Q: The target is a phage integrase central domain-containing protein from Paenibacillus: MASYTKIKANNKQGYKWICTLEGPPDPLTGKRKQIPRRGDTQKEAFARAQAVYDQLSRGINAKKNKSLLFEDVAEEWFRVYSKGKVKKRSIITRGVEIKNLNKHFAKRKISTITHRNFQECLYQLFEQGYSFNTISGFKTTANMIFKYAIKNKYILDNPTTDSIIPVKMLTVAEIENKDQLVEEKYLENPTDILYIRSTFLQECNNL

The starting design is an antibody Fv: VH: QVQLQQSGAELVKPGASVKLSCKASGYTFTFRYMYWVKQRPGQGLEWIGEINAGSGDTNFNEKFKSKATLTVDKSSSTAYMQLSSLTSEDSAVYYCTRGYSKGYWGQGTLVTVSA VL: DIQMTQSPASLSVSVGETVTITCRASENIDDDLAWYQQKQGKSPQLLVYAADSLADGVPSRFSGSGSGTQYSLKINSLQSEDFGSYYCQHYGSTTYTFGGGTKLEIK

A model of the two together, with the target as the first chain:
């Protein structure tokens, strides 16, 4: 609830506005602190008061959620996802991808996972020899989990946004030998993709 | 609802080994770490170590690295802790727990090491 | 590793009193601290996590506070069922540490 009061001021118009907002409730006491801020206009005073309100709300929300680990949110999302109208094959695939995500992020507070952290994880998977399609699935499941986290106001930003899935970069030596036309099978073949996912899903079925 | 059911009390001789179990239900076992805690009679709680039930990766309190071995059986959703070269100092209740901030603990397994 | 110093080691109080138990960390633990209650012969029960977040089903007479290296558990209007042992625990690293415990006895 916003209220406004004029006060005398040493400026050209001779007055300023005070906008007072009632702040978010203190999680321990339930009491709300008043947030008075000054401005040359009601709009300016309100904007300054609202900025403080938003900061307090973010602090209160961040404190409330600061123990949420990635593994907590991933399992929470998976329960919701599994009860929706989704194919059983998709549920199995997401479960396998969560197990892999948990190798990297399980014990991380979800609010501390940055874009840089996620990007480095994709590079690690690439260097370990995972295919583009496997890494793409990993990113897809991570994106679903982080979108869920944003929807539930656990975090503000999605660390997967605009992340890059690495591709093989040929060395100078490999470029010079390319005329030998050794056909490397990049994992774009649907049969290869299904076999890899089937094998991976078989290991995950020990859920 | 999350449940952690631990194996029954053990009476063992010094120098022997014992393998304790913790069967989990009510959640996706392979999505979580399992933690093990020791409590001697009349004493406080000590963290022993942890295992990622999905990967098998472990971390230990340095005090227990040579004493405890942690494993899982994914198909039965069961975590195991083996204690080796038992002494009277190993007589304690041992707990499994799914998480410190989560509040899910097994009922404890009493191990008594007696000559 | 992070050491947790809990005080007092024991406390004898009457029903209806207010009790404060403290826990000091050897370094900043960024509110990665839990409080447990353990009644004789029972498993530990989570009271508070993240320094000040009350676990589900825990009565509102329990509260956690603190930051950095200094943390407290407060019990307002102590009830007869509140006696037992209390432990703090740091959980924000690859190793985890319990405080030494506080035995709460009713006069």

How does it sit on the target?

A: It lies against a largely helical surface. With each chain numbered sequentially, VH Phe31 nestles among target Glu75, Phe78, Gly95, Ile98 and Lys99. VH Arg32 and Lys102 meet an acidic patch, while VH Glu50 and VL Asp31, Asp32 and Asp52 pair with target lysines. All structures here, and all verdicts on whether binding rises, falls or holds, are computed rather than measured.

Q: What does VH Gly26Met/Thr28Arg do?

A: It is predicted to weaken binding greatly. In the starting CDR-H1, Gly26 grazes target Arg79, and Thr28 rests against target Glu75 with a backbone hydrogen bond. The variant has no reliable placement. Larger side chains may disturb the loop, but neither substitution can be blamed alone.

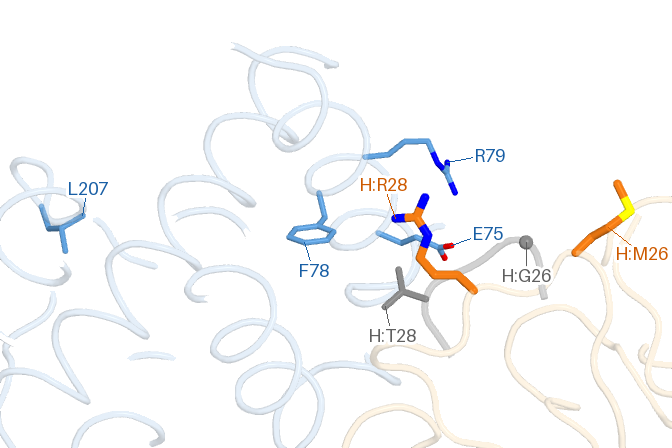
VH Gly26Met/Thr28Arg, with old side chains in gray, new ones in orange, and target Glu75, Phe78, Arg79 and Leu207 in blue. Dashes in these pictures mark polar contacts in a single prediction; some don't hold up in repeat predictions, and the text doesn't count them.

Q: What about VL Asp31Gly/Tyr96Gly?

A: It comes out far behind the start in the prediction, with its position uncertain. Asp31 in CDR-L1 forms a salt bridge with target Lys66, and Tyr96 in CDR-L3 hydrogen-bonds to target Lys107. The glycines remove both interacting side chains and may also loosen the loops.

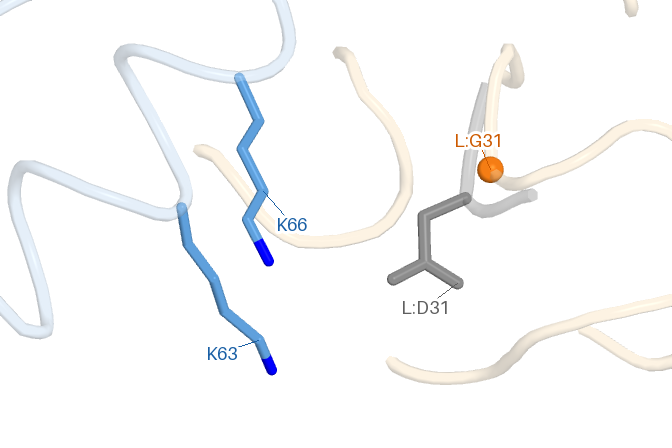
VL Asp31Gly beside target Lys63 and Lys66.

Q: How does VH Arg32Tyr fare?

A: It is expected to reduce affinity sharply. Arg32 in CDR-H1 forms salt bridges with target Glu71, Asp72 and Glu75. The variant finds no dependable arrangement, probably because neutral tyrosine cannot balance that concentration of negative charge.

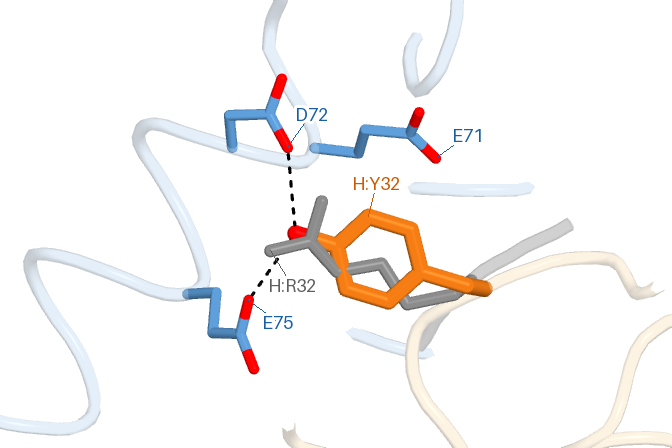
VH Arg32Tyr with target Glu71, Asp72 and Glu75.

Q: And VH Asn52Glu?

A: The modelled interaction gets much weaker, and the docking becomes uncertain. Asn52 in CDR-H2 only brushes target Asn102, so its contacts do not explain the size of the loss. A negative charge may be hard to accommodate here.

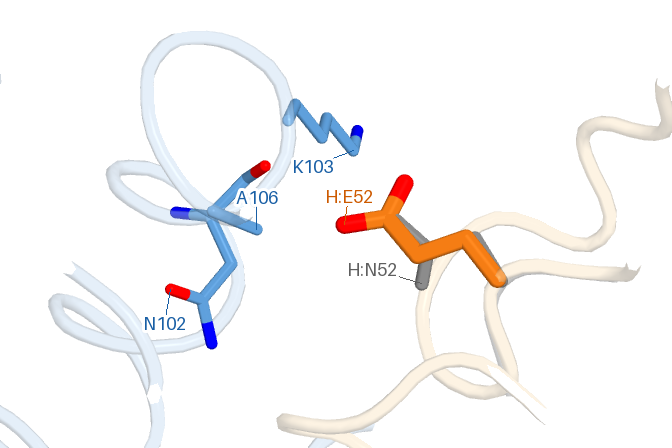
VH Asn52Glu laid onto the earlier pose, near target Asn102, Lys103 and Ala106.

Q: What happens with VH Phe31Ser?

A: This is expected to be a far weaker binder. Phe31 in CDR-H1 fills the space between target Glu75, Phe78, Gly95, Ile98 and Lys99, and has a backbone hydrogen bond to target Asn102. The variant cannot be placed reliably, but small, polar serine would presumably leave that partly hydrophobic pocket empty.

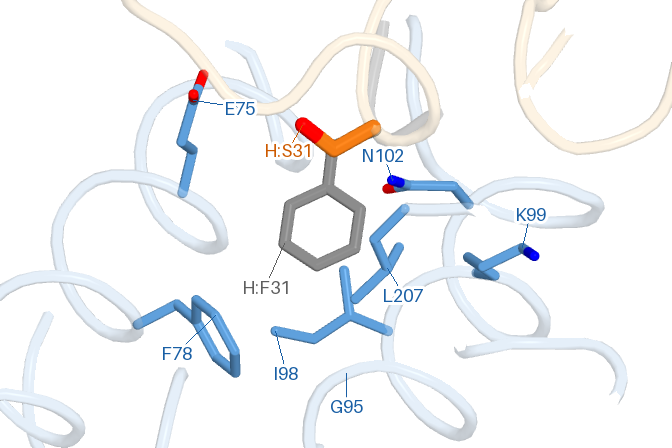
VH Phe31Ser laid onto the earlier pose, among target Glu75, Phe78, Gly95, Ile98 and Lys99.

Q: What about VH Lys102Ala?

A: Predicted binding weakens greatly, and no trustworthy complex emerges. Lys102 in CDR-H3 forms a salt bridge with target Asp72. Alanine has neither its reach nor its charge, which again suggests that the acidic patch needs positive partners.

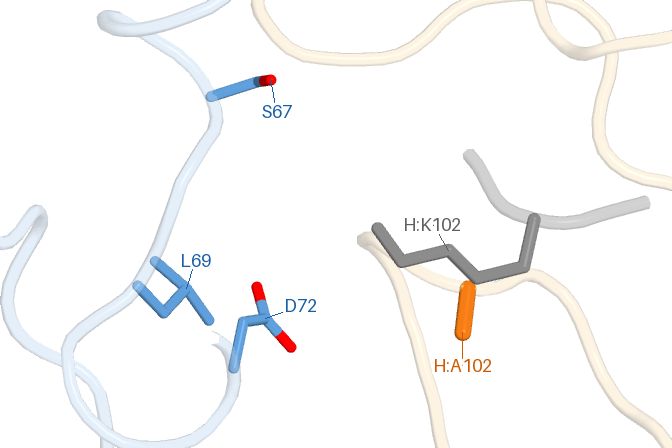
VH Lys102Ala with target Ser67, Leu69 and Asp72.

Q: And VH Phe31Leu/Lys102Leu?

A: It also falls far behind the start in the prediction, without a clear binding position. Leucine keeps position 31 hydrophobic but lacks the broad ring that meets target Phe78 and Ile98. At 102 it cannot pair with target Asp72. Since both change together, this does not show whether Leu31 alone is tolerated.

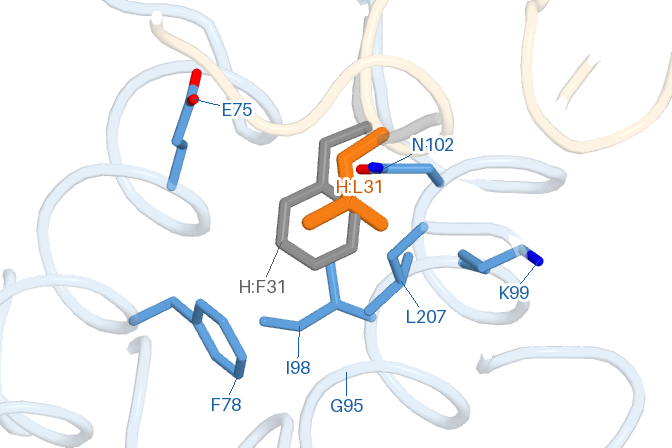
VH Phe31Leu laid onto the earlier pose, among target Glu75, Phe78, Gly95, Ile98 and Lys99.

Q: What does VH Ser101Tyr/VL Asp52Gly do?

A: A large drop in affinity is expected. Ser101 in CDR-H3 lightly contacts target Ser67, while Asp52 in CDR-L2 forms a salt bridge with target Lys63. The variant's contacts are too uncertain to read. Crowding by tyrosine, the missing charge pair, or both could be responsible.

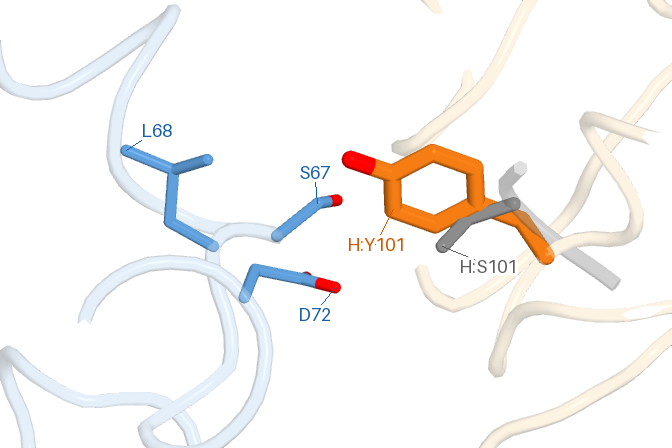
VH Ser101Tyr near target Ser67, Leu68 and Asp72.

Q: How does VH Asp57Glu/Tyr100Phe fare?

A: It comes out ahead in the prediction and becomes the running best, so both substitutions carry forward. Neither position 57 in CDR-H2 nor 100 in CDR-H3 contacts the target consistently, before or after. The Fv shifts, however: VH Lys102 gains a hydrogen bond to the backbone of target Ser67, and VL Asp52 gains a salt bridge with target Lys66. Lengthening the acid or removing the hydroxyl may therefore help indirectly, by reseating the loops.

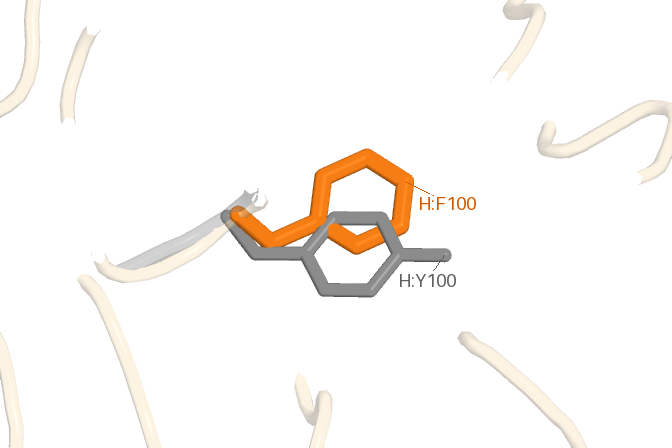
VH Tyr100Phe, with the old binder laid onto the new pose and no target residue close enough to draw.

Q: On that background, what about VH Ser101Gly/VL Asp31Gly?

A: The modelled interaction gets weaker. In the running best, VH Ser101 skims target Ser67, and VL Asp31 now only grazes target Arg37. Neither glycine holds a contact, the Fv moves, and VH Thr28 loses a hydrogen bond to target Glu75. Extra loop flexibility may unsettle contacts some distance away.

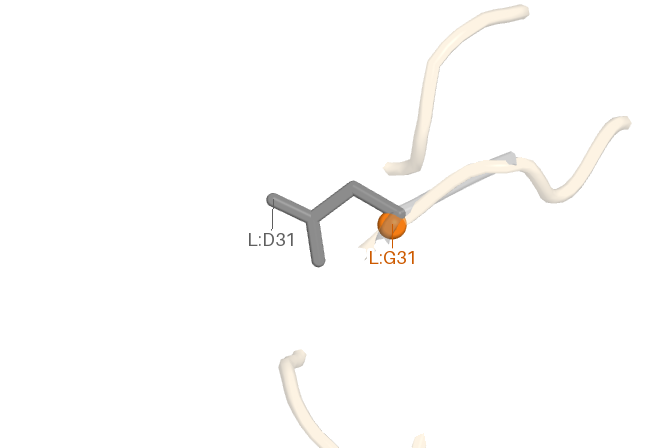
VL Asp31Gly, with the old binder laid onto the new pose and no target residue within drawing range.

Q: What happens with VH Thr28Ile/Asn52Tyr?

A: The pair is expected to enhance affinity and joins the running best. As the Fv shifts, Ile28 gives up threonine's side-chain hydrogen bond to target Glu75, keeps the backbone one, and extends its contact to target Phe78 and Leu207. Where Asn52 only brushes target Asn102 and Lys103, Tyr52 lies against them and Lys99, and hydrogen-bonds to the Lys99 backbone. Both substitutions plausibly improve the fit, though their shares cannot be separated.

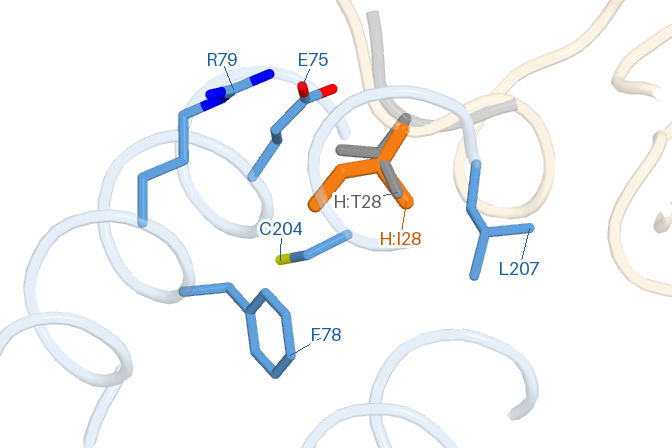
VH Thr28Ile with target Glu75, Phe78, Arg79 and Leu207.

Q: And VH Ser55Asp?

A: It is predicted to strengthen binding and is kept in the running best. Ser55 in CDR-H2 hardly reaches target Lys103, whereas Asp55 sits against it and forms a salt bridge. The gain likely comes from giving that lysine a partner of opposite charge with little added bulk.

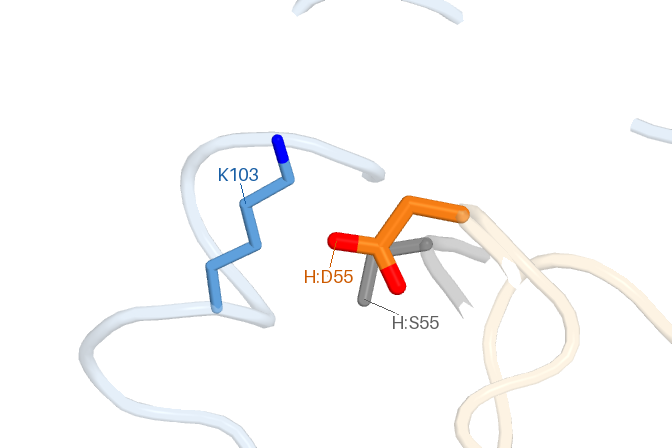
VH Ser55Asp beside target Lys103.

Q: What does VH Tyr52Trp/VL Tyr49His do?

A: It is expected to be a much weaker binder than the running best. VH Trp52 lies against target Lys99, Asn102 and Lys103 but lacks tyrosine's hydrogen bond to the Lys99 backbone, and VH Phe31 loses its contact with that lysine. In the VL framework, His49 keeps the contact with target Ser67 and adds a hydrogen bond to it. The losses around Lys99 suggest that the larger ring fits poorly, but its effect is not isolated.

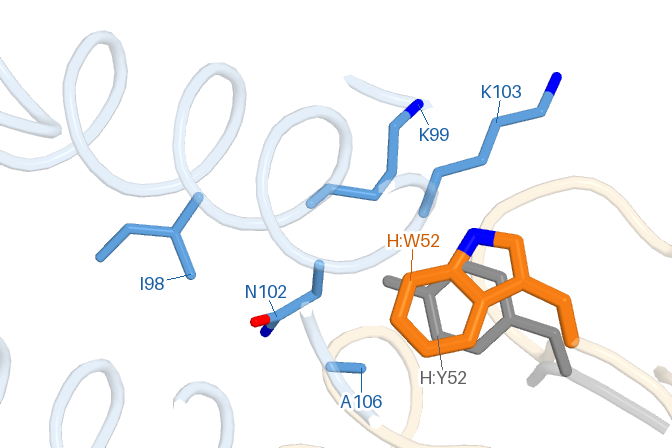
VH Tyr52Trp with target Ile98, Lys99, Asn102 and Lys103.

Q: What about VH Thr30Ser?

A: Predicted binding is essentially unchanged, so Thr30 stays. In CDR-H1, threonine just reaches target Lys99, while serine settles against it. VH framework Lys74 also gains contact with target Tyr195. These gains apparently add little, and either small hydroxyl side chain seems acceptable.

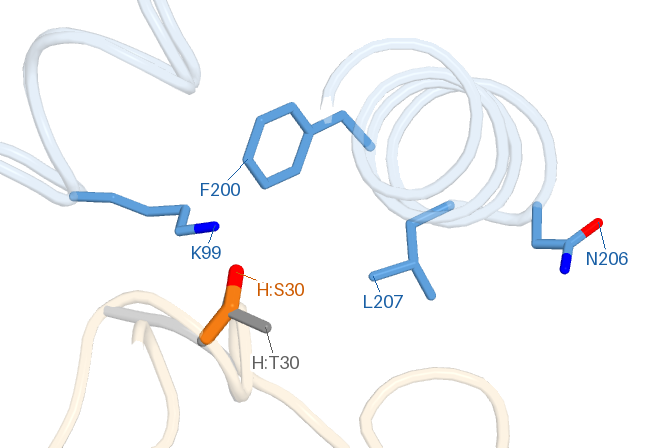
VH Thr30Ser near target Lys99, Phe200, Asn206 and Leu207.

Q: How does VH Gly54Arg fare?

A: The modelled interaction gets far weaker. Gly54 in CDR-H2 grazes target Lys99, whereas arginine lies against it, and the Fv shifts. VH Asp55 loses its close fit against target Lys103. VH Glu57 gains a salt bridge to that lysine, and VH Lys74 no longer sits near the like-charged target Lys99, but these changes do not compensate. A bulky positive residue beside Lys99 probably disturbs the loop's seating.

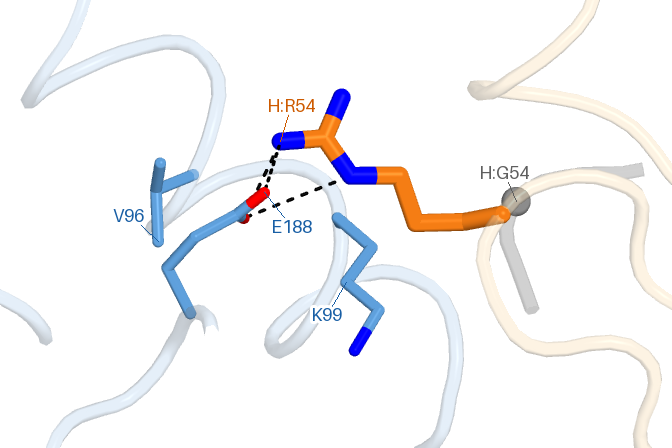
VH Gly54Arg with target Val96, Lys99 and Glu188.

Q: And VH Ile28Arg?

A: It is expected to reduce affinity, so Ile28 stays. The Fv shifts, yet arginine keeps the backbone hydrogen bond to target Glu75 and the contacts with Glu75 and Phe78. The contacts therefore do not explain the loss. Compact, hydrophobic isoleucine may suit the surface by Phe78 better than a long, charged chain.

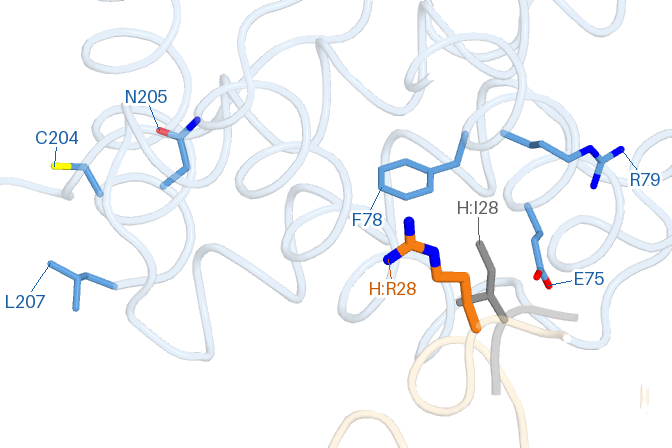
VH Ile28Arg with target Glu75, Phe78, Arg79 and Leu207.

Q: What happens with VH Tyr27Phe/VL Leu54Val?

A: It comes out about level in the prediction and is not carried forward. In CDR-H1, Phe27 keeps tyrosine's glancing contacts with target Glu75 and Arg79 and also brushes Asn205. In CDR-L2, Val54 loses leucine's faint contacts with target Leu28 and Lys63. Conservative changes at such peripheral positions appear to matter little.

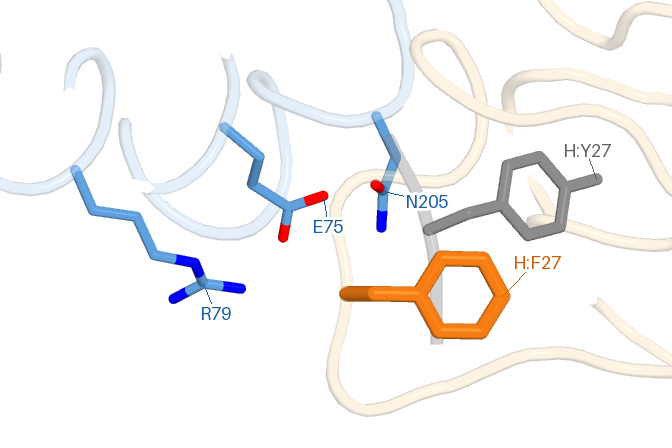
VH Tyr27Phe near target Glu75, Arg79 and Asn205.

Q: Which design is best overall?

A: The one carrying VH Thr28Ile/Asn52Tyr/Ser55Asp/Asp57Glu/Tyr100Phe, with VL unchanged. It is expected to be a far stronger binder than the start, and its interface is modelled with confidence. Its sequence is: VH: QVQLQQSGAELVKPGASVKLSCKASGYIFTFRYMYWVKQRPGQGLEWIGEIYAGDGETNFNEKFKSKATLTVDKSSSTAYMQLSSLTSEDSAVYYCTRGFSKGYWGQGTLVTVSA VL: DIQMTQSPASLSVSVGETVTITCRASENIDDDLAWYQQKQGKSPQLLVYAADSLADGVPSRFSGSGSGTQYSLKINSLQSEDFGSYYCQHYGSTTYTFGGGTKLEIK

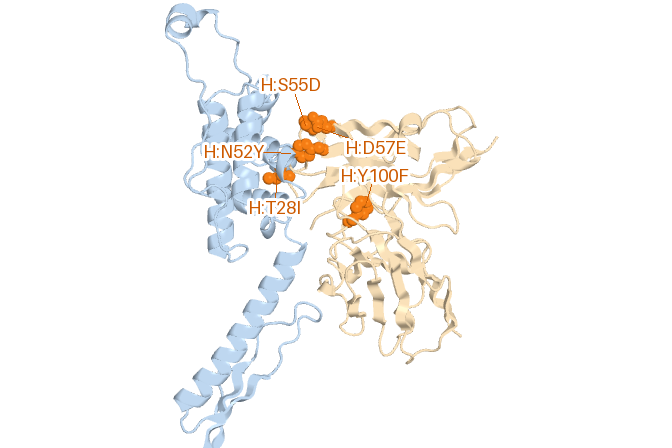
The whole final complex, with the target in pale blue, the binder in pale orange and side chains that differ from the start as orange spheres.

Q: What does this target want from a binder?

A: The predictions favor a hydrophobic anchor flanked by matched charges. VH 31 calls for a large nonpolar side chain such as phenylalanine by target Phe78 and Ile98. VH Arg32 and Lys102 supply positive charge to the patch of target Glu71, Asp72 and Glu75, and VH Asp55 offers negative charge to target Lys103. Single substitutions support each of these.

Paired substitutions favor isoleucine at VH 28 with tyrosine at VH 52, which reaches the backbone of target Lys99, and VH Glu57 with Phe100, which seem to act indirectly. The favored design also retains partners for other target lysines: VH Glu50 and VL Tyr96 for Lys107, VL Asp32 for Lys109, and VL Asp52 for Lys66.

The predictions disfavor serine at VH 31, loss of charge at VH 32 or 102, glutamate at VH 52, arginine at VH 28 or 54, and stripping pairs of contacting loop residues to glycine. Tryptophan at VH 52 is also suspect, although it appears only alongside another substitution.